Interviewer: The target is an anti-sigma factor antagonist from Spartinivicinus: MGQVFRVSEKHSFYLVKLHFDLDYKTSSPLMLRLNRLLADLNKDLVIDLSTVSYIDSAGLRVLLCLCKLVRGQGRQAFLMGLNSQPYGLIKLTKMAQHFHLIESVEQYYDICSALR

The starting antibody Fv, numbered sequentially along each chain, is: VH: DVQLQESGPSLVKPSQTLSLTCSVTGDSKRITWWSWIRKFPGNRLEYMGYVNRRGWTFYNPSLKSRISITRDTSKNQYYLDLNSVTTEDTATYYCANGNLVYWGQGTLVTVSA VL: DIVLTQSPATLSVTPGNSVSLSCRASQSVSNFFHWYQQKSHESPRLLIKFVSERVSGIPSRFSGSGSGTDFTLSINSVETEDFGMYFCQQYYGSLQTFGGGTKLEIK

In silico complex, binder last:
């Protein structure tokens, strides 16, 4: 396995599935690799965190930066499938208002039109 | 098909907690997250927050020190608690699914001495 | 918060005539923008989702248009059942917000 994460391109969004904890060691490499993907983004971004059991403050900052980058391009970003520790950190830091939190791709389609 | 129905007291005294129940019937497995919304006198709508199937919540920042949304999966019900109410909390309260497609009929709650 | 400003506050119309209702957002909401109708003693009803997509069962005399910050609901040949409140709503931000409403009433 050469990649730390998986990217799937759908009609209206990119699905990025992470398979590792998101901490200070993994955050900068992730940000650099996703910046290349997002350079010409014309689609929404869904970050699948369902297999991520831990994030720290560096990880949270990367997620916020990615969301802001996508919104600056007129699109929207979503965090999908949060586990207990990542959700707990978002609540503790009072950062929930900065994210769209969803549980599934079906919920993405409920919030976003697939036709744009 | 899904039906939502609000229930609870219609009159609450200032400084008390307003507590409402939303009962969900029909094909409720299609609904994975639940919202509360209120309409003030004068027709202003305010989104209050949601709870999802796992109990994760989002609250309107203007309310987050006073609001609690919870759920009882065994009863297919979800609940709104609003603490320390004032007369400015007088409104019609609605429950709905998360993205506001299915709405309950609404229940008027008056806050007065 | 993303503020939605609806105009006019009240719109009086003779049945059979056409009207347009306006909603302006304080920042771009992309196409995460919807219209609701609320008649007296009823709950809000979703009419138009994603700017221009009519919900199943909504008459074709209702149409939506706009982009970014400026949005319009049009009703061709208003019928008596159309009178009531109309609200715009956005879910681009993490907090859903509503416009102040336009009351459509008989002239």
């Amino acid at each position: 396995m050469g990649q730390v994460f998986r990217v799937s391109e759908k009609h209206s969004f990119y699905l990025v599935k992470l398979h590792f904890d998101l901490d200070y060691k993994t955050s900068s490499p992730l940000m650099l690799r996703l910046n290349r993907l997002l350079a010409d983004l014309n689609k929404d971004l869904v970050i699948d965190l369902s297999t991520v059991s831990y994030i720290d403050s560096a990880g949270l900052r990367v997620l916020l930066c990615l969301c802001k980058l996508v919104r600056g391009q007129g699109r929207q970003a979503f965090l999908m499938g949060l586990n207990s520790q990542p959700y707990g950190l978002i609540k503790l830091t009072k950062m929930a208002q900065h994210f769209h939190l969803i549980e599934s791709v079906e919920q993405y389609y409920d919030i976003c039109s697939a036709l744009r | 098909d899904v039906q939502l129905q609000e229930s609870g007291p219609s009159l609450v005294k200032p400084s008390q907690t307003l507590s409402l129940t939303c009962s969900v019937t029909g094909d409720s497995k299609r609904i994975t997250w639940w919202s509360w919304i209120r309409k003030f006198p004068g027709n202003r709508l305010e989104y209050m927050g949601y709870v999802n199937r796992r109990g994760w919540t989002f609250y309107n920042p203007s309310l987050k020190s006073r609001i609690s949304i919870t759920r009882d999966t065994s009863k297919n019900q979800y609940y709104l608690d609003l603490n320390s109410v004032t007369t400015e909390d007088t409104a019609t309260y609605y429950c709905a699914n998360g993205n506001l497609v299915y709405w309950g009929q609404g229940t008027l709650v008056t806050v007065s001495a | 918060d993303i503020v939605l400003t609806q105009s006019p506050a009240t719109l009086s119309v003779t049945p059979g005539n056409s009207v347009s209702l306006s909603c302006r957002a304080s920042q771009s909401v992309s196409n995460f923008f919807h219209w609701y109708q609320q008649k007296s003693h009823e709950s809000p009803r979703l009419l138009i989702k994603f700017v221009s997509e009519r919900v199943s069962g909504i008459p074709s005399r209702f149409s939506g248009s706009g982009s970014g910050t400026d949005f319009t609901l049009s009703i061709n040949s208003v019928e008596t059942e159309d009178f009531g409140m109309y609200f715009c709503q956005q879910y681009y931000g993490s907090l859903q917000t509503f416009g102040g409403g336009t009351k459509l009433e008989i002239k």

Designer: All structures and binding effects here come from computation, not measurement.

Interviewer: The first step combines heavy-chain R54T and W56G with light-chain F50W. What happens?

Designer: It ranks far worse, with no reliable pose. In the template, heavy-chain Arg54 forms a salt bridge with target Glu103 and a hydrogen bond to the Leu82 backbone, while heavy-chain Trp56 rests on target Tyr87. Light-chain Phe50 covers target Ile111, Cys112 and Ser113. All three change together, so none can be singled out.

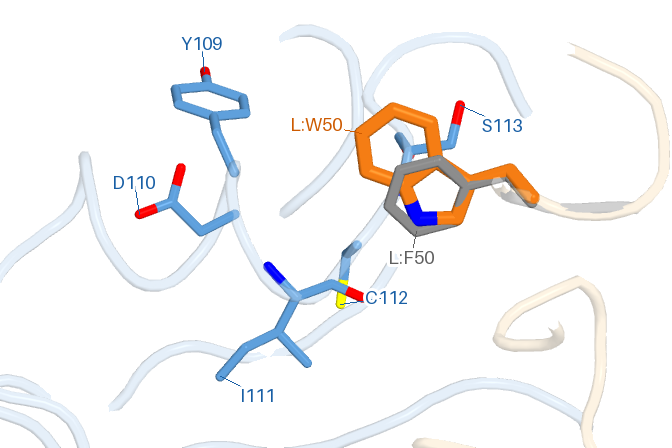
Light-chain F50W, laid onto the template's pose near target Ile111, Cys112 and Ser113, with the old side chain gray, the new one orange and the target blue. Only one of the repeated predictions is pictured each time, with dashes for its possible hydrogen bonds; only those that persist from model to model count as bonds in the text.

Interviewer: What about light-chain N31L, F32K and F50T?

Designer: Far worse again, and the complex cannot be placed with confidence. Asn31 only grazes target Ser113, but Phe32 lies against target Gln76 and Cys112. Replacing both phenylalanines with polar residues plausibly strips the nonpolar cover from around Cys112.

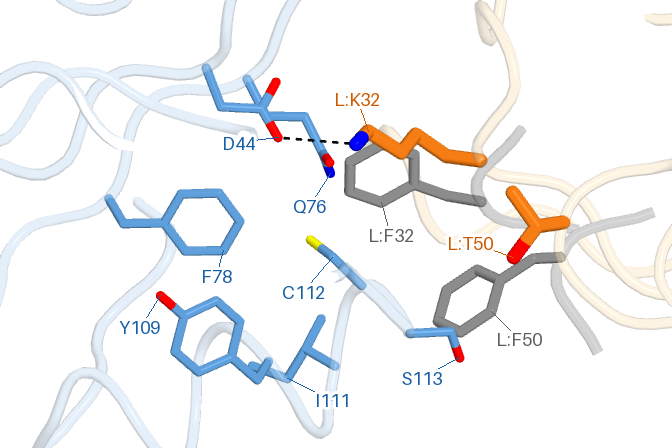
Light-chain F32K and F50T near target Gln76, Ile111, Cys112 and Ser113.

Interviewer: And light-chain F50M alone?

Designer: That ranks far worse and gives no dependable pose. Methionine is hydrophobic but flexible, so I infer that target Ile111 to Ser113 suits this CDR-L2 ring's flat shape.

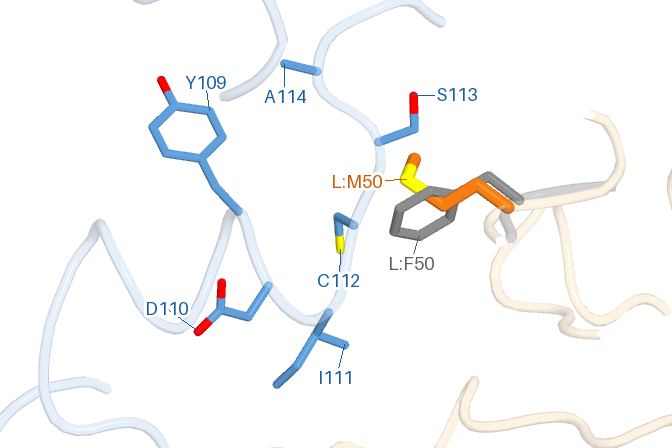
Light-chain F50M, laid onto the template's pose beside target Ile111, Cys112 and Ser113.

Interviewer: How do heavy-chain N52D and R54N fare with light-chain F32L?

Designer: They rank far worse, with the pose uncertain. Heavy-chain Asn52 sits at the edge of target Glu103, so adding an acid while removing Arg54 could turn attraction into repulsion. The effect of shrinking light-chain Phe32 cannot be separated from that.

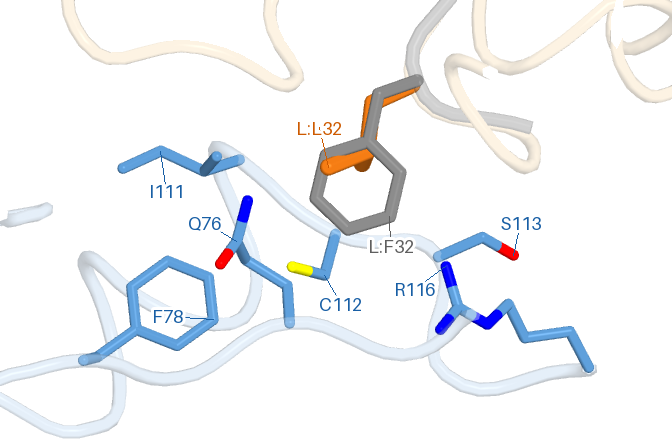
Light-chain F32L, laid onto the template's pose near target Gln76, Ile111 and Cys112.

Interviewer: Next come heavy-chain R54Y and W56V with light-chain Y91E.

Designer: The ranking is far worse, and no convincing complex emerges. Besides losing the CDR-H2 arginine and tryptophan, this swaps light-chain Tyr91, which nestles against target His100 and Ile111, for a charge that may be costly to bury.

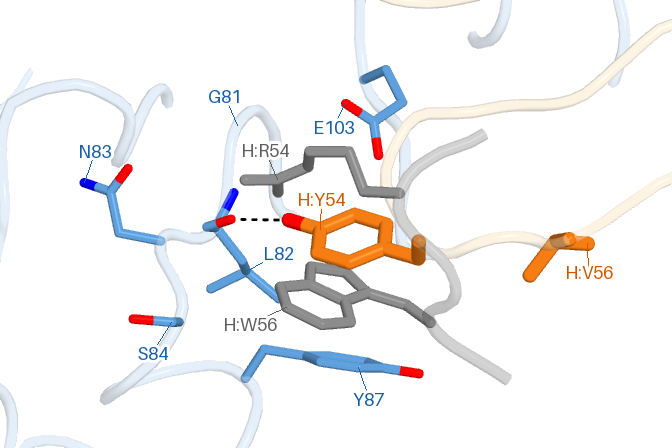
Heavy-chain R54Y and W56V near target Leu82, Tyr87 and Glu103.

Interviewer: What does light-chain S94G do?

Designer: It ranks far worse. Ser94, in CDR-L3, touches target Gln97 and hydrogen-bonds to its backbone, whereas glycine only brushes that region. Heavy-chain Trp33 gains contact with target Asp110, but the Glu103 salt bridge and heavy-chain Thr57's backbone bond to target Lys91 disappear. A more flexible loop may unsettle the wider interface.

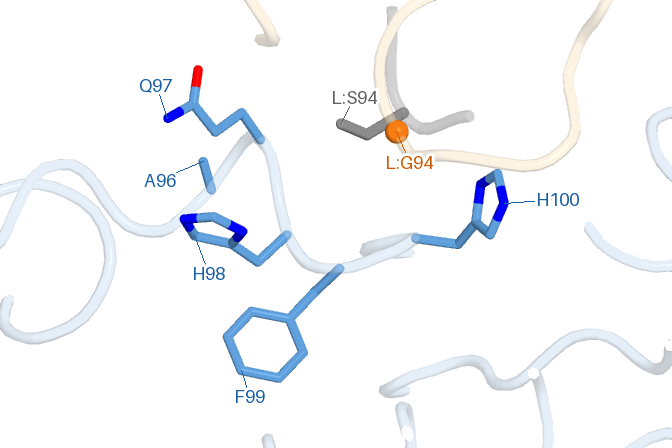
Light-chain S94G beside target Gln97, Phe99 and His100.

Interviewer: And heavy-chain R54Y by itself?

Designer: This too ranks far worse, without a trustworthy pose. Tyrosine can donate a hydrogen bond but has no positive charge for target Glu103, which suggests that arginine's charge and reach matter.

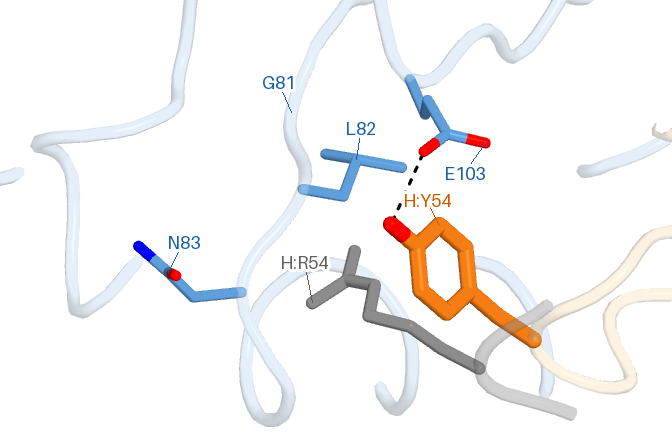
Heavy-chain R54Y near target Leu82 and Glu103.

Interviewer: What about heavy-chain W33K?

Designer: It ranks far worse, leaving the pose unresolved. Trp33, in CDR-H1, leans on Gln107 and Ile111 of a target helix. A slender, charged lysine probably cannot replace that broad surface.

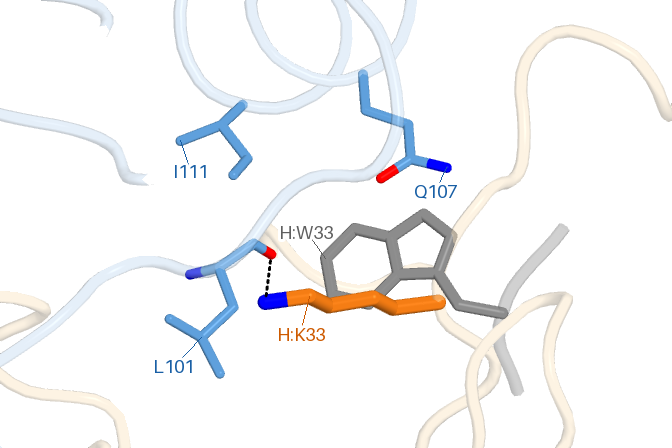
Heavy-chain W33K near target Leu101, Gln107 and Ile111.

Interviewer: How does light-chain F50E compare with the template?

Designer: Far worse, with no credible pose. Glutamate brings charge to the largely nonpolar patch at target Ile111 and Cys112. Since methionine also fares badly, losing the ring may be explanation enough.

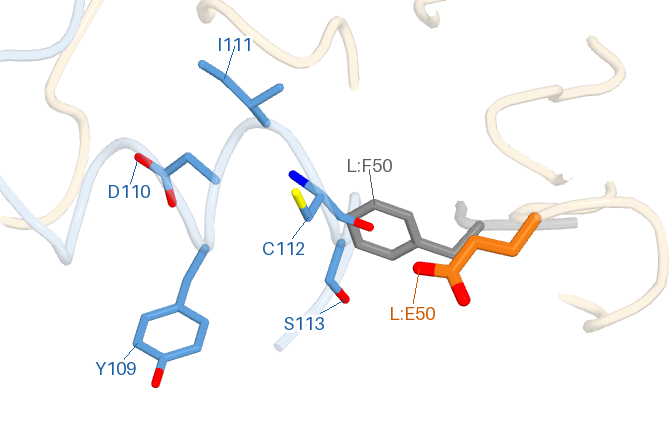
Light-chain F50E beside target Ile111, Cys112 and Ser113.

Interviewer: Now take light-chain Y91F, Y92F and S94R.

Designer: The combination ranks far worse, and the antibody adopts a different pose. In the template, Tyr92 hydrogen-bonds to target Gln76, His100 and the Arg75 backbone. Here Phe91 meets target Ser84 and Gln85, Phe92 makes little contact, and Arg94 pairs with target Asp21 and Asp23. New salt bridges elsewhere need not make a better design.

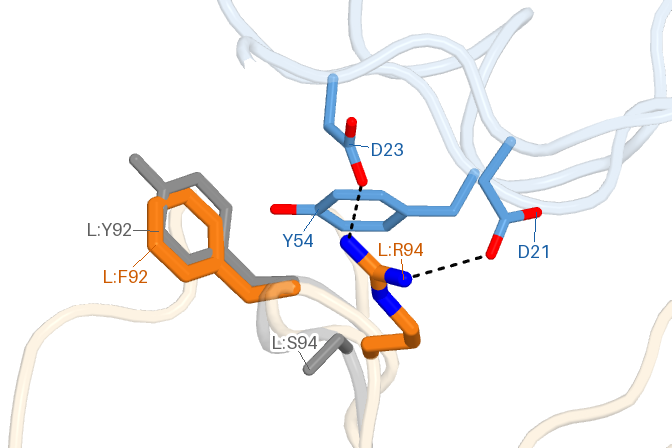
Light-chain S94R and Y92F near target Asp21, Asp23 and Tyr54, with the old binder laid onto the new pose.

Interviewer: And light-chain S94N?

Designer: It ranks far worse. Asparagine keeps the bond to target Gln97 and adds others to His100 and the backbones of Ala96 and Phe99. Heavy-chain Thr57 again loses its backbone bond to target Lys91, but the contacts don't really explain so large a drop.

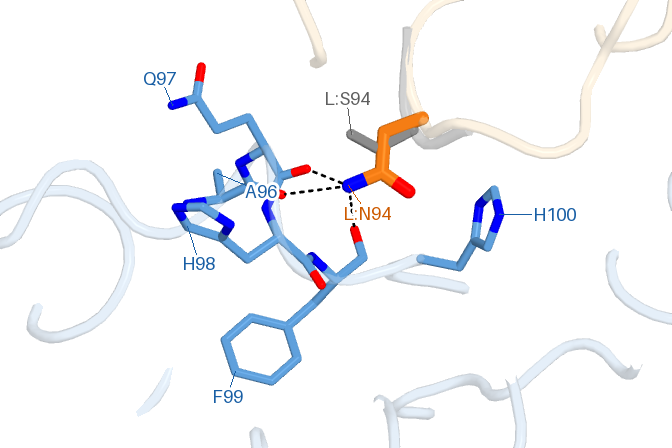
Light-chain S94N among target Ala96, Gln97, Phe99 and His100.

Interviewer: What follows from heavy-chain Y50R and T57A with light-chain Y91V?

Designer: A far worse ranking, with no pose to rely on. Arginine puts a charge near target Leu101, which heavy-chain Tyr50 just reaches. Alanine lacks the hydroxyl that Thr57 offers target Lys91, and valine removes the ring from His100 and Ile111. Any of these could contribute.

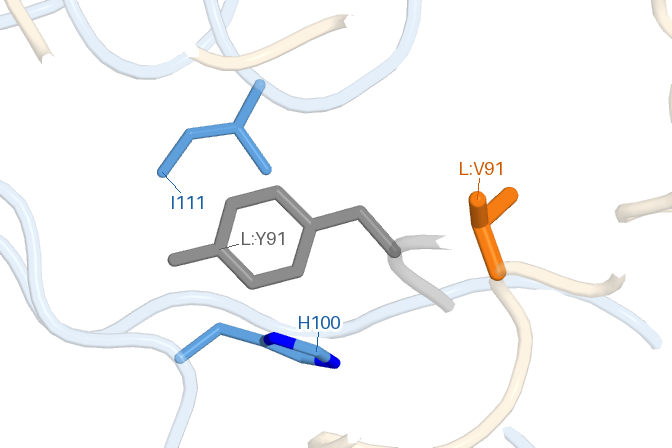
Light-chain Y91V near target His100 and Ile111.

Interviewer: How about heavy-chain Y50W with light-chain N31R and Y92D?

Designer: This ranks better and becomes the template. The pose shifts, and the larger heavy-chain Trp50 settles onto target Leu101. Light-chain Arg31 forms a salt bridge with target Asp44, though it also approaches the like-charged Arg75. Light-chain Asp92 gives up tyrosine's bond to the Arg75 backbone, but pairs with target Arg71 and hydrogen-bonds to Gln76.

Elsewhere, light-chain Phe50 slips off target Ile111 and light-chain Glu53 loses its bond to Ser113. Matched charges and fuller packing plausibly outweigh those losses, but no single mutation can take the credit.

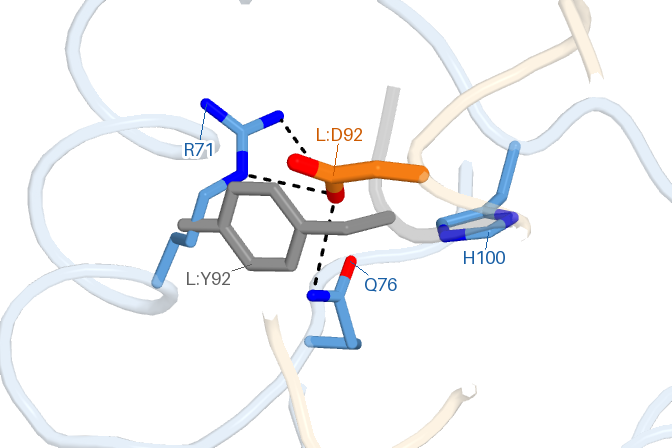
Light-chain Y92D near target Arg71, Gln76 and His100, with the old binder laid onto the new pose.

Interviewer: On that template, what does heavy-chain W56G do?

Designer: It ranks far worse. Trp56 here lies against target Ser84 and Tyr87 and hydrogen-bonds to the Leu82 backbone, while glycine merely skims Glu103. Heavy-chain Trp50 also leaves target Leu101, and Arg54 loses its Leu82 bond, so the indole seems to help seat all of CDR-H2.

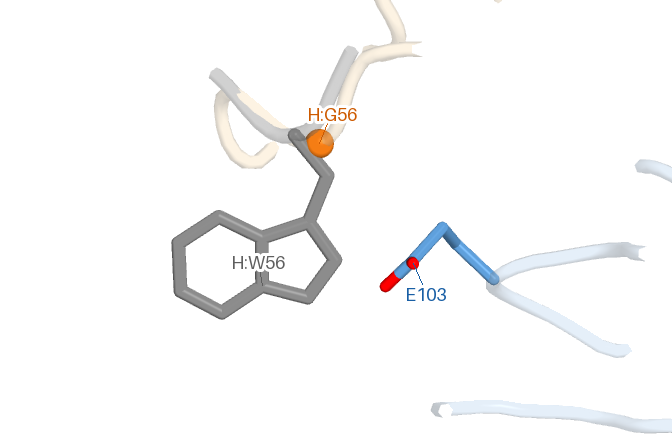
Heavy-chain W56G near target Glu103, with the old binder laid onto the new pose.

Interviewer: And light-chain F32L, Y91R and S94T together?

Designer: They rank about the same, so the template stays. Leu32 keeps the contacts with target Gln76, Ile111 and Cys112 but drops Phe78 and His100. Arg91 hardly reaches His100 and Ile111, where tyrosine fits closely. Thr94 retains the Gln97 backbone bond, trading those to Ala96 and Phe99 for packing on Phe99 and His100. Gains and losses may be cancelling.

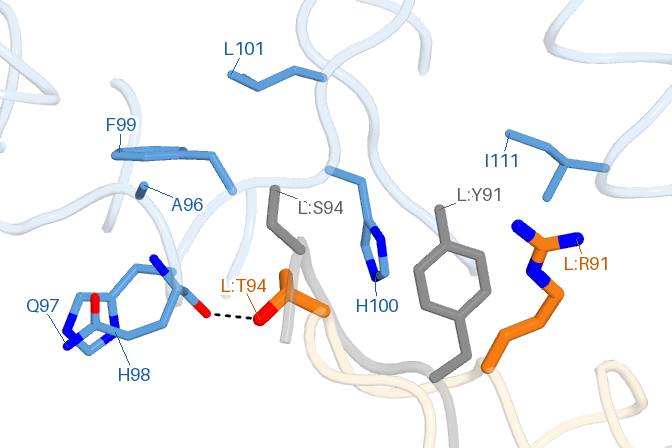
Light-chain S94T and Y91R near target Gln97, Phe99, His100 and Ile111.

Interviewer: What about light-chain F32L alone?

Designer: It ranks better and is carried forward. Leucine again meets target Gln76, Ile111 and Cys112 while releasing Phe78 and His100, and light-chain Asp92 gains a backbone hydrogen bond to target Arg71. The smaller side chain may let the neighboring loop settle. This suggests that Y91R and S94T jointly offset the benefit in the previous step.

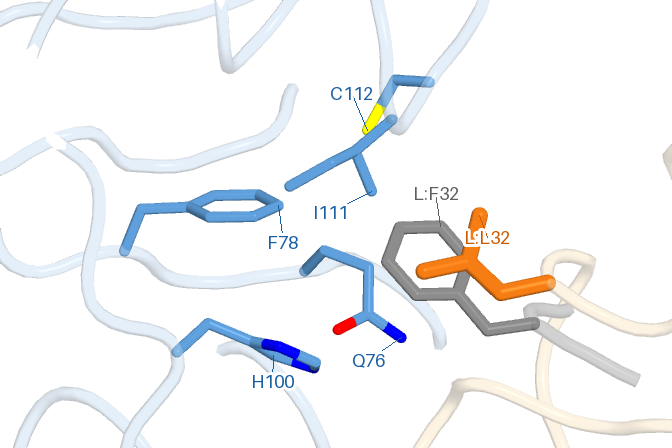
Light-chain F32L near target Gln76, Phe78, His100, Ile111 and Cys112.

Interviewer: Which design is best overall?

Designer: This last one, carrying heavy-chain Y50W and light-chain N31R, F32L and Y92D. It ranks far better than the start, and its interface is predicted with confidence.

Its sequence is: VH: DVQLQESGPSLVKPSQTLSLTCSVTGDSKRITWWSWIRKFPGNRLEYMGWVNRRGWTFYNPSLKSRISITRDTSKNQYYLDLNSVTTEDTATYYCANGNLVYWGQGTLVTVSA VL: DIVLTQSPATLSVTPGNSVSLSCRASQSVSRLFHWYQQKSHESPRLLIKFVSERVSGIPSRFSGSGSGTDFTLSINSVETEDFGMYFCQQYDGSLQTFGGGTKLEIK

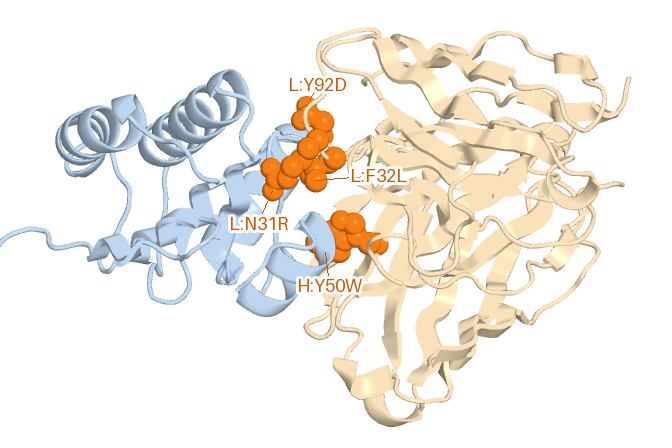
The whole final complex, with the target pale blue, the binder pale orange and side chains that differ from the start as orange spheres.

Interviewer: So what does this target want from a binder?

Designer: The predictions favor rings over its nonpolar patches: heavy-chain Trp33 on target Gln107 and Ile111, heavy-chain Trp56 on Tyr87, and light-chain Phe50 on Ile111 to Ser113. Light-chain position 32 does better with leucine than phenylalanine, and heavy-chain Arg54 supplies the positive charge facing target Glu103.

As a group, the predictions also favor heavy-chain Trp50 on target Leu101, light-chain Arg31 opposite Asp44, and light-chain Asp92 opposite Arg71. Light-chain Tyr91 and Ser94 are the safest choices along target Gln97 to His100, although arginine and threonine are tolerated together alongside Leu32.

They argue against removing the rings at heavy-chain 33 and 56 or light-chain 50, replacing heavy-chain Arg54, or putting glycine or asparagine at light-chain 94, even when the change adds hydrogen bonds.